# A minibinder against a Gleimia UspA domain-containing protein

The binder covered an exposed strand edge and the neighbouring helix of a UspA domain-containing protein from Gleimia, a surface where hydrophobic side chains lay among charged ones. All structures and binding effects described here were computed, not measured.

Target sequence: MAIVMSFHGNEESVMALRMAVQTAEVKNTSLEVLVAARNDFKDSKTESDALETLWNELENVKVPFRVSNAPVGVSVAESVLELAREVQAEMIVLGLRQGGSRITDLGVNASRILLDAPCPVLTTTQFGLF

Starting binder, 63 residues: RRVIELELSSEEEEEDGFDEQMTFRIEGTDEEIEEIIEDLMEEYPEFQDFLESLYEFFRRRRR

Predicted starting complex, target first:
Amino acid sequence: MAIVMSFHGNEESVMALRMAVQTAEVKNTSLEVLVAARNDFKDSKTESDALETLWNELENVKVPFRVSNAPVGVSVAESVLELAREVQAEMIVLGLRQGGSRITDLGVNASRILLDAPCPVLTTTQFGLF
Amino acid sequence: RRVIELELSSEEEEEDGFDEQMTFRIEGTDEEIEEIIEDLMEEYPEFQDFLESLYEFFRRRRR
Repeated sequence: MAIVMSFHGNEESVMALRMAVQTAEVKNTSLEVLVAARNDFKDSKTESDALETLWNELENVKVPFRVSNAPVGVSVAESVLELAREVQAEMIVLGLRQGGSRITDLGVNASRILLDAPCPVLTTTQFGLF
Repeated sequence: RRVIELELSSEEEEEDGFDEQMTFRIEGTDEEIEEIIEDLMEEYPEFQDFLESLYEFFRRRRR
């Protein structure tokens, strides 16, 4: 069983990553991290900074984890849902931006994940749990 | 000693069915993992940006 989350390099996905790590460690399950397609980064420097943040957050993780990148040309929602089916995910952790944007900053992708998930979906915002 | 699993895809869309996904299971001490990643960067230049970030992460920690 695994916890699945998507990482986009923004504040809400960093909070979602921390939540996913904490959840996986509490449940003693594995963690699947899907890194968003390069088209979601504004430039290569931003992508490099995001990946460094990802590895720093995973440095001390106490459960098995796997990191995957999303293929270019496949929607984030499709990538997340397919990964969740493949690994028989017990939960998807999804980061949503609150405030000056709609709660569904991913728009169609977030909506599709929430409607079609084969498992419970836990949402966070940029405020997180801690 | 660590185990790191990566599942990387470099192909854009291939409607004919196969995204070329590569799965890497990297196990060893931090020094061994750093060397393996360096070898992978040479063998798989299409994944270099992703692998380089991981390589720098391990290299930096060895200071």

At the start, the binder's first strand paired with target Val67 and Asn69, while its second helix laid Phe50, Leu54 and Phe57 against target Trp55. Each variant was made from the best design so far, the incumbent, and compared with it.

Variant 1. In terms of predicted binding, T23D left the binder on par with the incumbent. Neither threonine nor aspartate at this position in the binder's second strand kept a lasting contact with the target, so the added charge apparently mattered little. The swap was not kept.

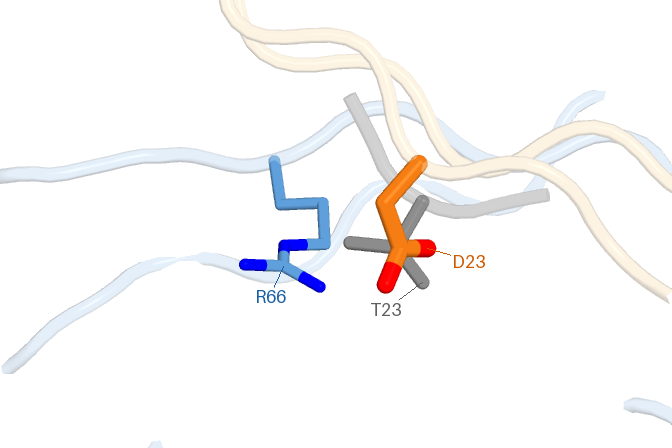
T23D near target Arg66, with the old side chain in gray, the new one in orange and target residues in blue. The close-ups each come from a single predicted structure, whose polar contacts are dashed; the description keeps to bonds found in a majority of the models.

Variant 2. F50H with F57N sent predicted binding downward, and both were dropped. In the binder's second helix, Phe50 had rested against target Val35, Leu51, Trp55, Val67 and Asn69, and Phe57 against Trp55, Asn56 and Glu59. The variant could not be placed reliably. Polar replacements probably covered this largely hydrophobic patch poorly, though neither swap could be blamed individually.

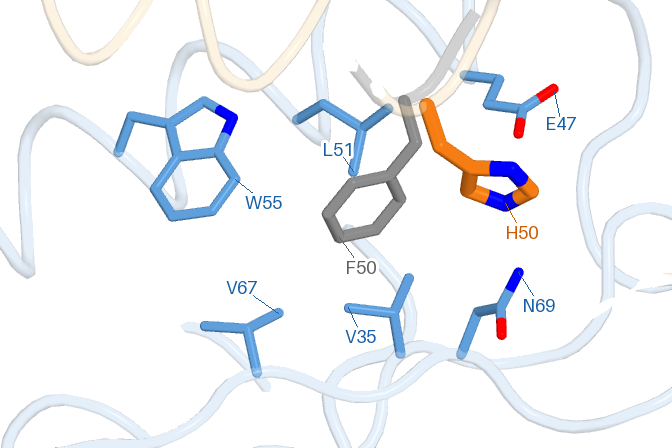
F50H, laid onto the earlier design's pose, with target Val35, Leu51, Trp55 and Val67.

Variant 3. Following R60H, the binder was expected to bind about as strongly as before. Binder Arg60, near the end of the second helix, had formed a salt bridge with target Glu52. Histidine, shorter and mostly neutral, would be unlikely to reproduce it, but the variant's placement was too uncertain to tell. Arg60 stayed.

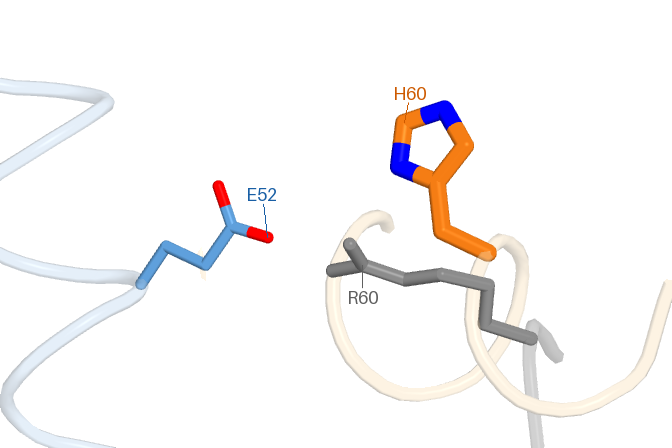
R60H beside target Glu52.

Variant 4. R60N made the binder roughly equal to the incumbent in modelled binding. Asparagine had no charge to offer target Glu52, which suggested that the bridge was dispensable at this stage, although the binding arrangement was again unresolved. Arg60 was retained.

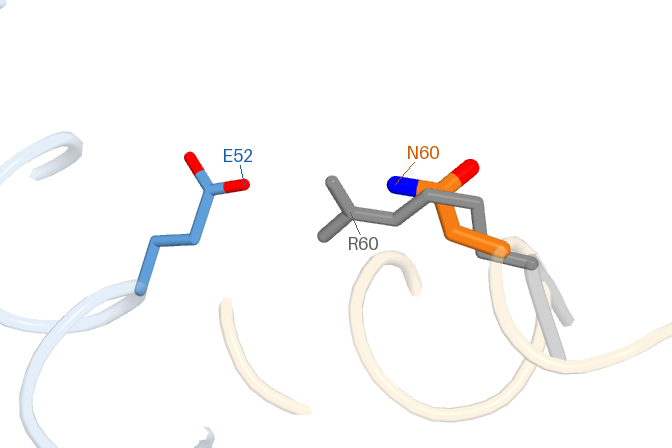
R60N beside target Glu52.

Variant 5. For D49T, the direction of predicted binding was upward. Asp49, in the binder's second helix, had held its negative charge close to target Glu47. Neutral threonine nestled against that glutamate instead, and binder Glu11 gained contact with target Arg38. Relief of repulsion was the likely benefit, and this variant became the incumbent.

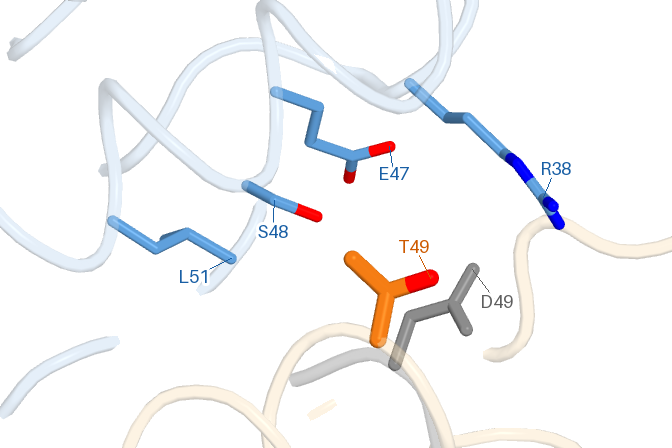
D49T among target Arg38, Glu47, Ser48 and Leu51.

Variant 6. After R2L, the binder was predicted to bind more weakly. Arg2, in its first strand, had hydrogen-bonded to the backbone of target Glu59. A leucine side chain cannot make such a bond, which may explain the decline, although no dependable model of the complex emerged. The swap was discarded.

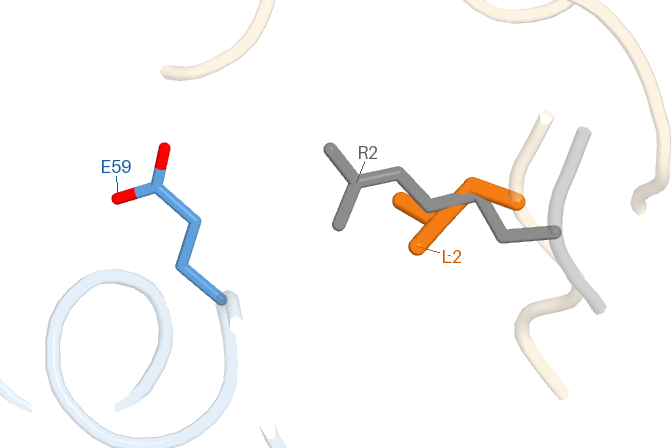
R2L beside target Glu59.

Variant 7. S9T left computed binding level with the incumbent's. At the end of the binder's first strand, threonine preserved serine's backbone hydrogen bond with target Asn69 and added contact with Pro71, plausibly through its extra methyl group. That brought no clear benefit, and Ser9 stayed.

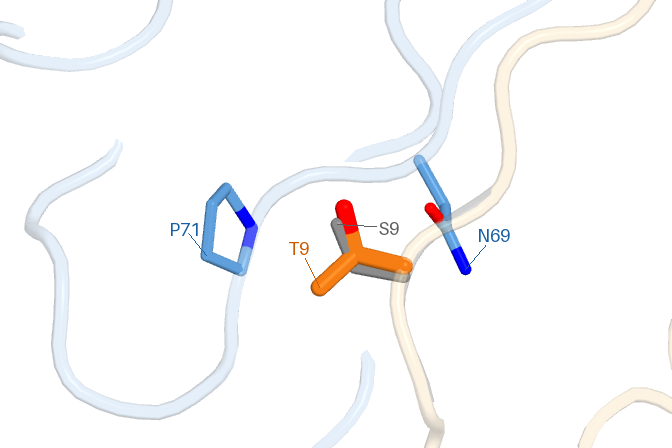
S9T with target Asn69 and Pro71.

Variant 8. E7R moved predicted binding upward. Glu7, in the binder's first strand, had formed a salt bridge with target Arg66 but sat near the like charge of Glu86. Arginine reversed this arrangement, bridging to Glu86 while still lying along the now like-charged Arg66, and the backbone bonds to Val67 and Asn69 survived. Binder Ser9 also reached target Pro71, and binder Thr49 hydrogen-bonded to target Arg38. Glu86 seemed the more rewarding partner, and the swap was carried forward.

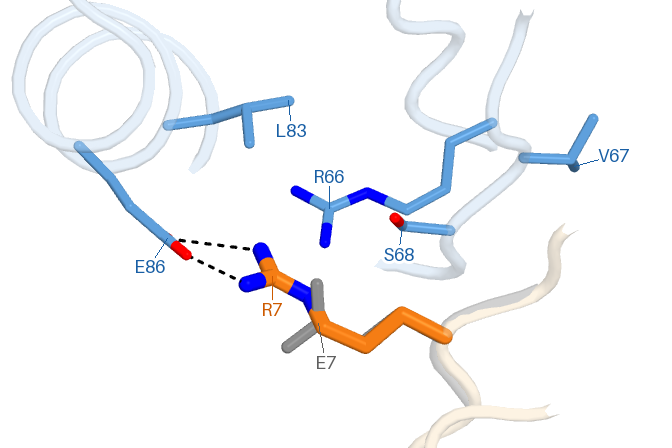
E7R with target Arg66, Val67, Ser68 and Glu86.

Variant 9. Following S9T and R61L together, the binder was expected to bind more strongly. Binder Thr9 kept the backbone bond to target Asn69 but lost serine's contact with Pro71. At the end of the second helix, Arg61 had hydrogen-bonded to target Asn56 and formed a salt bridge with Glu59, whereas leucine only grazed Glu59. These losses did not explain the gain. S9T had been neutral in an earlier background, hinting at R61L without isolating it. Both swaps entered the incumbent.

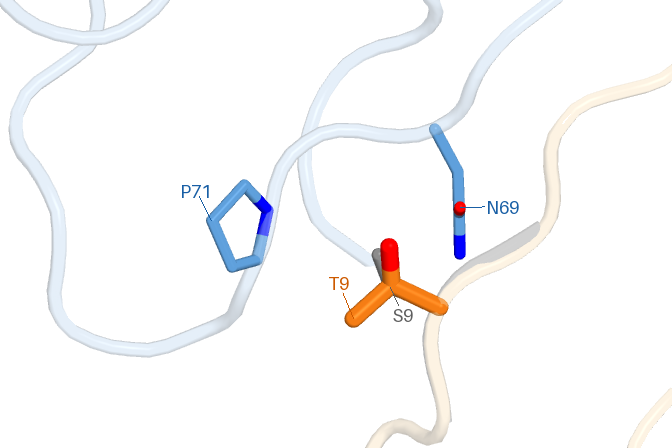
S9T with target Asn69 and Pro71.

Variant 10. R2Q with R60K made the binder inferior to the incumbent in predicted binding. Binder Lys60 preserved the salt bridge to target Glu52, but Gln2 lost the bond to the Glu59 backbone and found no replacement. Together with R2L, this pointed toward position 2, although lysine could have contributed. Neither swap was kept.

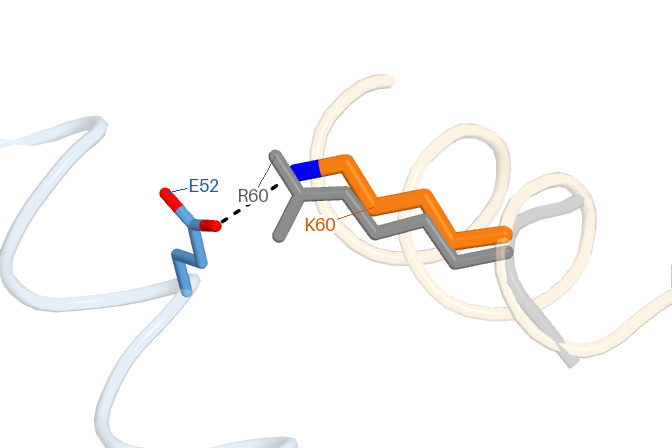
R60K beside target Glu52.

Variant 11. With F50M, modelled binding went up. In the incumbent, binder Phe50 had touched target Val35, Leu51 and Asn69. Methionine kept Val35 and Leu51, gave up Asn69 and reached Trp55 and Val67, while binder Thr9 picked up target Pro71. A flexible hydrophobic chain probably fitted between the target's helix and strand better than a rigid ring. This became the incumbent.

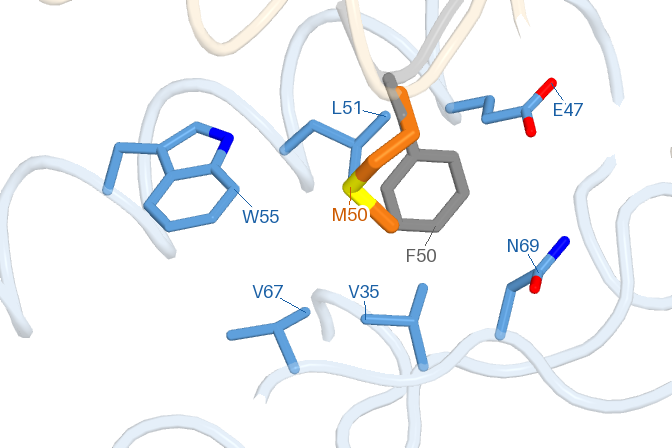
F50M among target Val35, Leu51, Trp55, Val67 and Asn69.

Variant 12. After E11Q, the binder was predicted to bind much as before. Glu11, in a binder loop, had leaned on target Arg38 and formed a salt bridge with it. Glutamine stayed against Arg38, traded the bridge for hydrogen bonds to the backbone of Arg38 and Ala70, and touched Val72. Binder Arg7 gained target Ser68, while binder Thr9 lost Pro71. The changes appeared to cancel, and Glu11 remained.

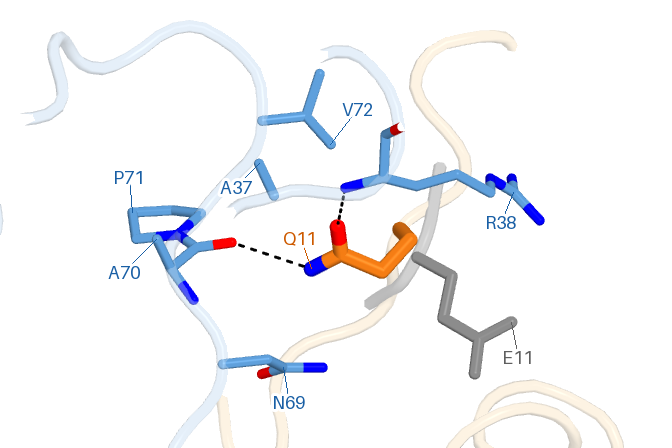
E11Q with target Arg38, Ala70, Pro71 and Val72.

Variant 13. L8M with R60Q left the binder below the incumbent in computed binding. In the binder's first strand, Met8 merely brushed target Asn69, as leucine had. Gln60 lost both the packing and the salt bridge with target Glu52, while binder Arg7 gained Ser68. Since earlier replacements of Arg60 had been tolerated, the lost bridge was not a sure explanation. Both swaps were dropped.

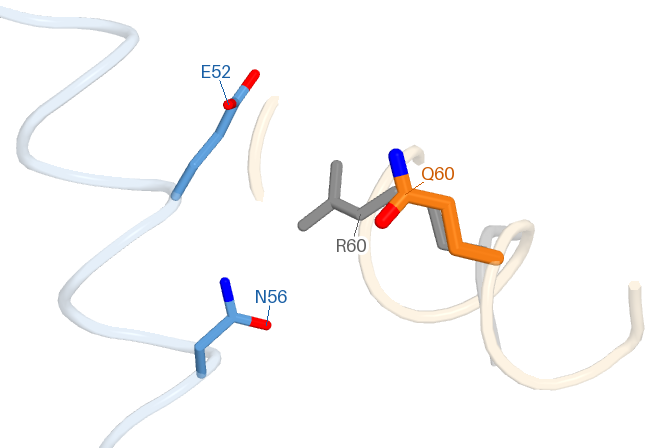
R60Q with target Glu52 and Asn56.

Variant 14. I37V shifted predicted binding in neither direction. The position lay in the binder's first helix, where neither residue engaged the target, and losing a methyl group was apparently tolerated. Ile37 stayed.

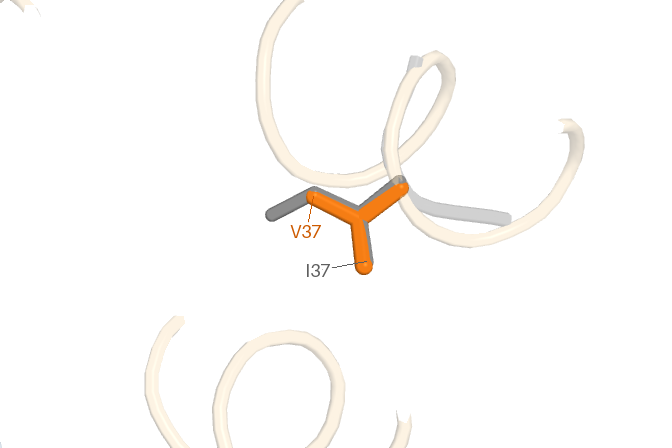
I37V, with no target residue close enough to be drawn.

Variant 15. Following L8S, the binder was expected to bind far more weakly. Serine hydrogen-bonded to target Asn69, which leucine had only skimmed, and binder Arg7 gained Ser68. However, binder Thr9 lost target Pro71 and binder Met50 lost Val35. Leu8 may have braced the binder's own fold, holding strand and helix in position, a role too demanding for a small polar residue. The swap was discarded.

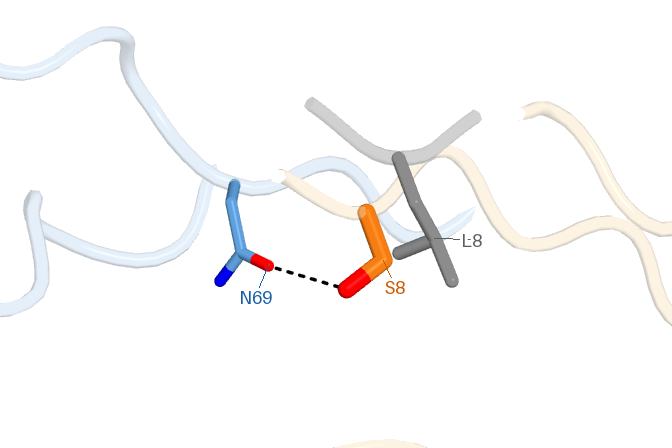
L8S beside target Asn69.

Variant 16. E20V with F57H left the binder on par with the incumbent in predicted binding. Position 20, in a binder loop, stayed clear of the target. Binder His57 lay against target Trp55 and Glu59 as phenylalanine had, adding a hydrogen bond to Glu59, and binder Arg2 gained a salt bridge to that residue. A polar ring seemed acceptable here, at least in this pairing. Neither swap was kept.

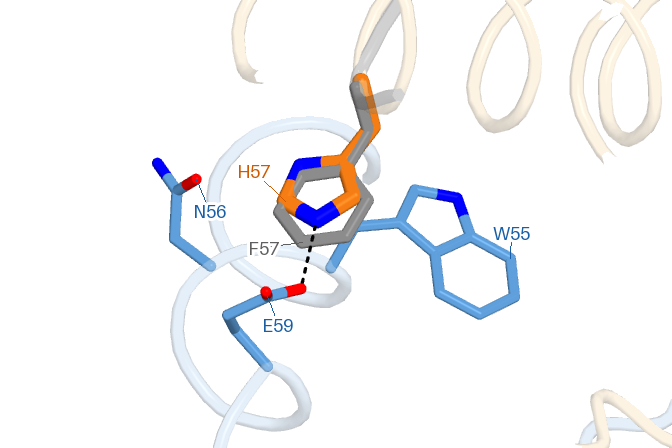
F57H with target Trp55, Asn56 and Glu59.

The best design overall was variant 11, carrying E7R, S9T, D49T, F50M and R61L. It was predicted to bind far better than the starting design, and its interface was modelled with confidence.

Final binder: RRVIELRLTSEEEEEDGFDEQMTFRIEGTDEEIEEIIEDLMEEYPEFQTMLESLYEFFRRLRR

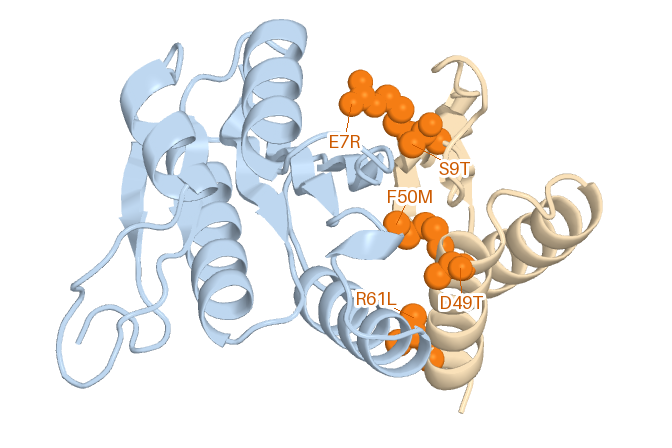
The final complex, with the target in pale blue, the binder in pale orange and side chains that differ from the start as orange spheres.

The predictions favored a binder that paired its strand, through positions 5, 7 and 9, with target Val67 and Asn69, and covered target Trp55 with Leu6, Met50, Ser53, Leu54 and Phe57. Position 50 did best with a flexible hydrophobic chain, while position 57 appeared to accept either phenylalanine or histidine. Around this core, they favored arginine at 7 for target Glu86, arginine at 2 for the Glu59 backbone, and neutral threonine at 49 beside Glu47. Binder Glu11 and Glu12 met target Arg38, though glutamine served equally at 11. Arg60 paired with target Glu52 without being clearly essential, and Thr9 and Leu61 helped only as a tested pair. The predictions argued against aspartate at 49, replacing Arg2, making positions 50 and 57 polar together and, most strongly, exchanging Leu8 for a small polar residue.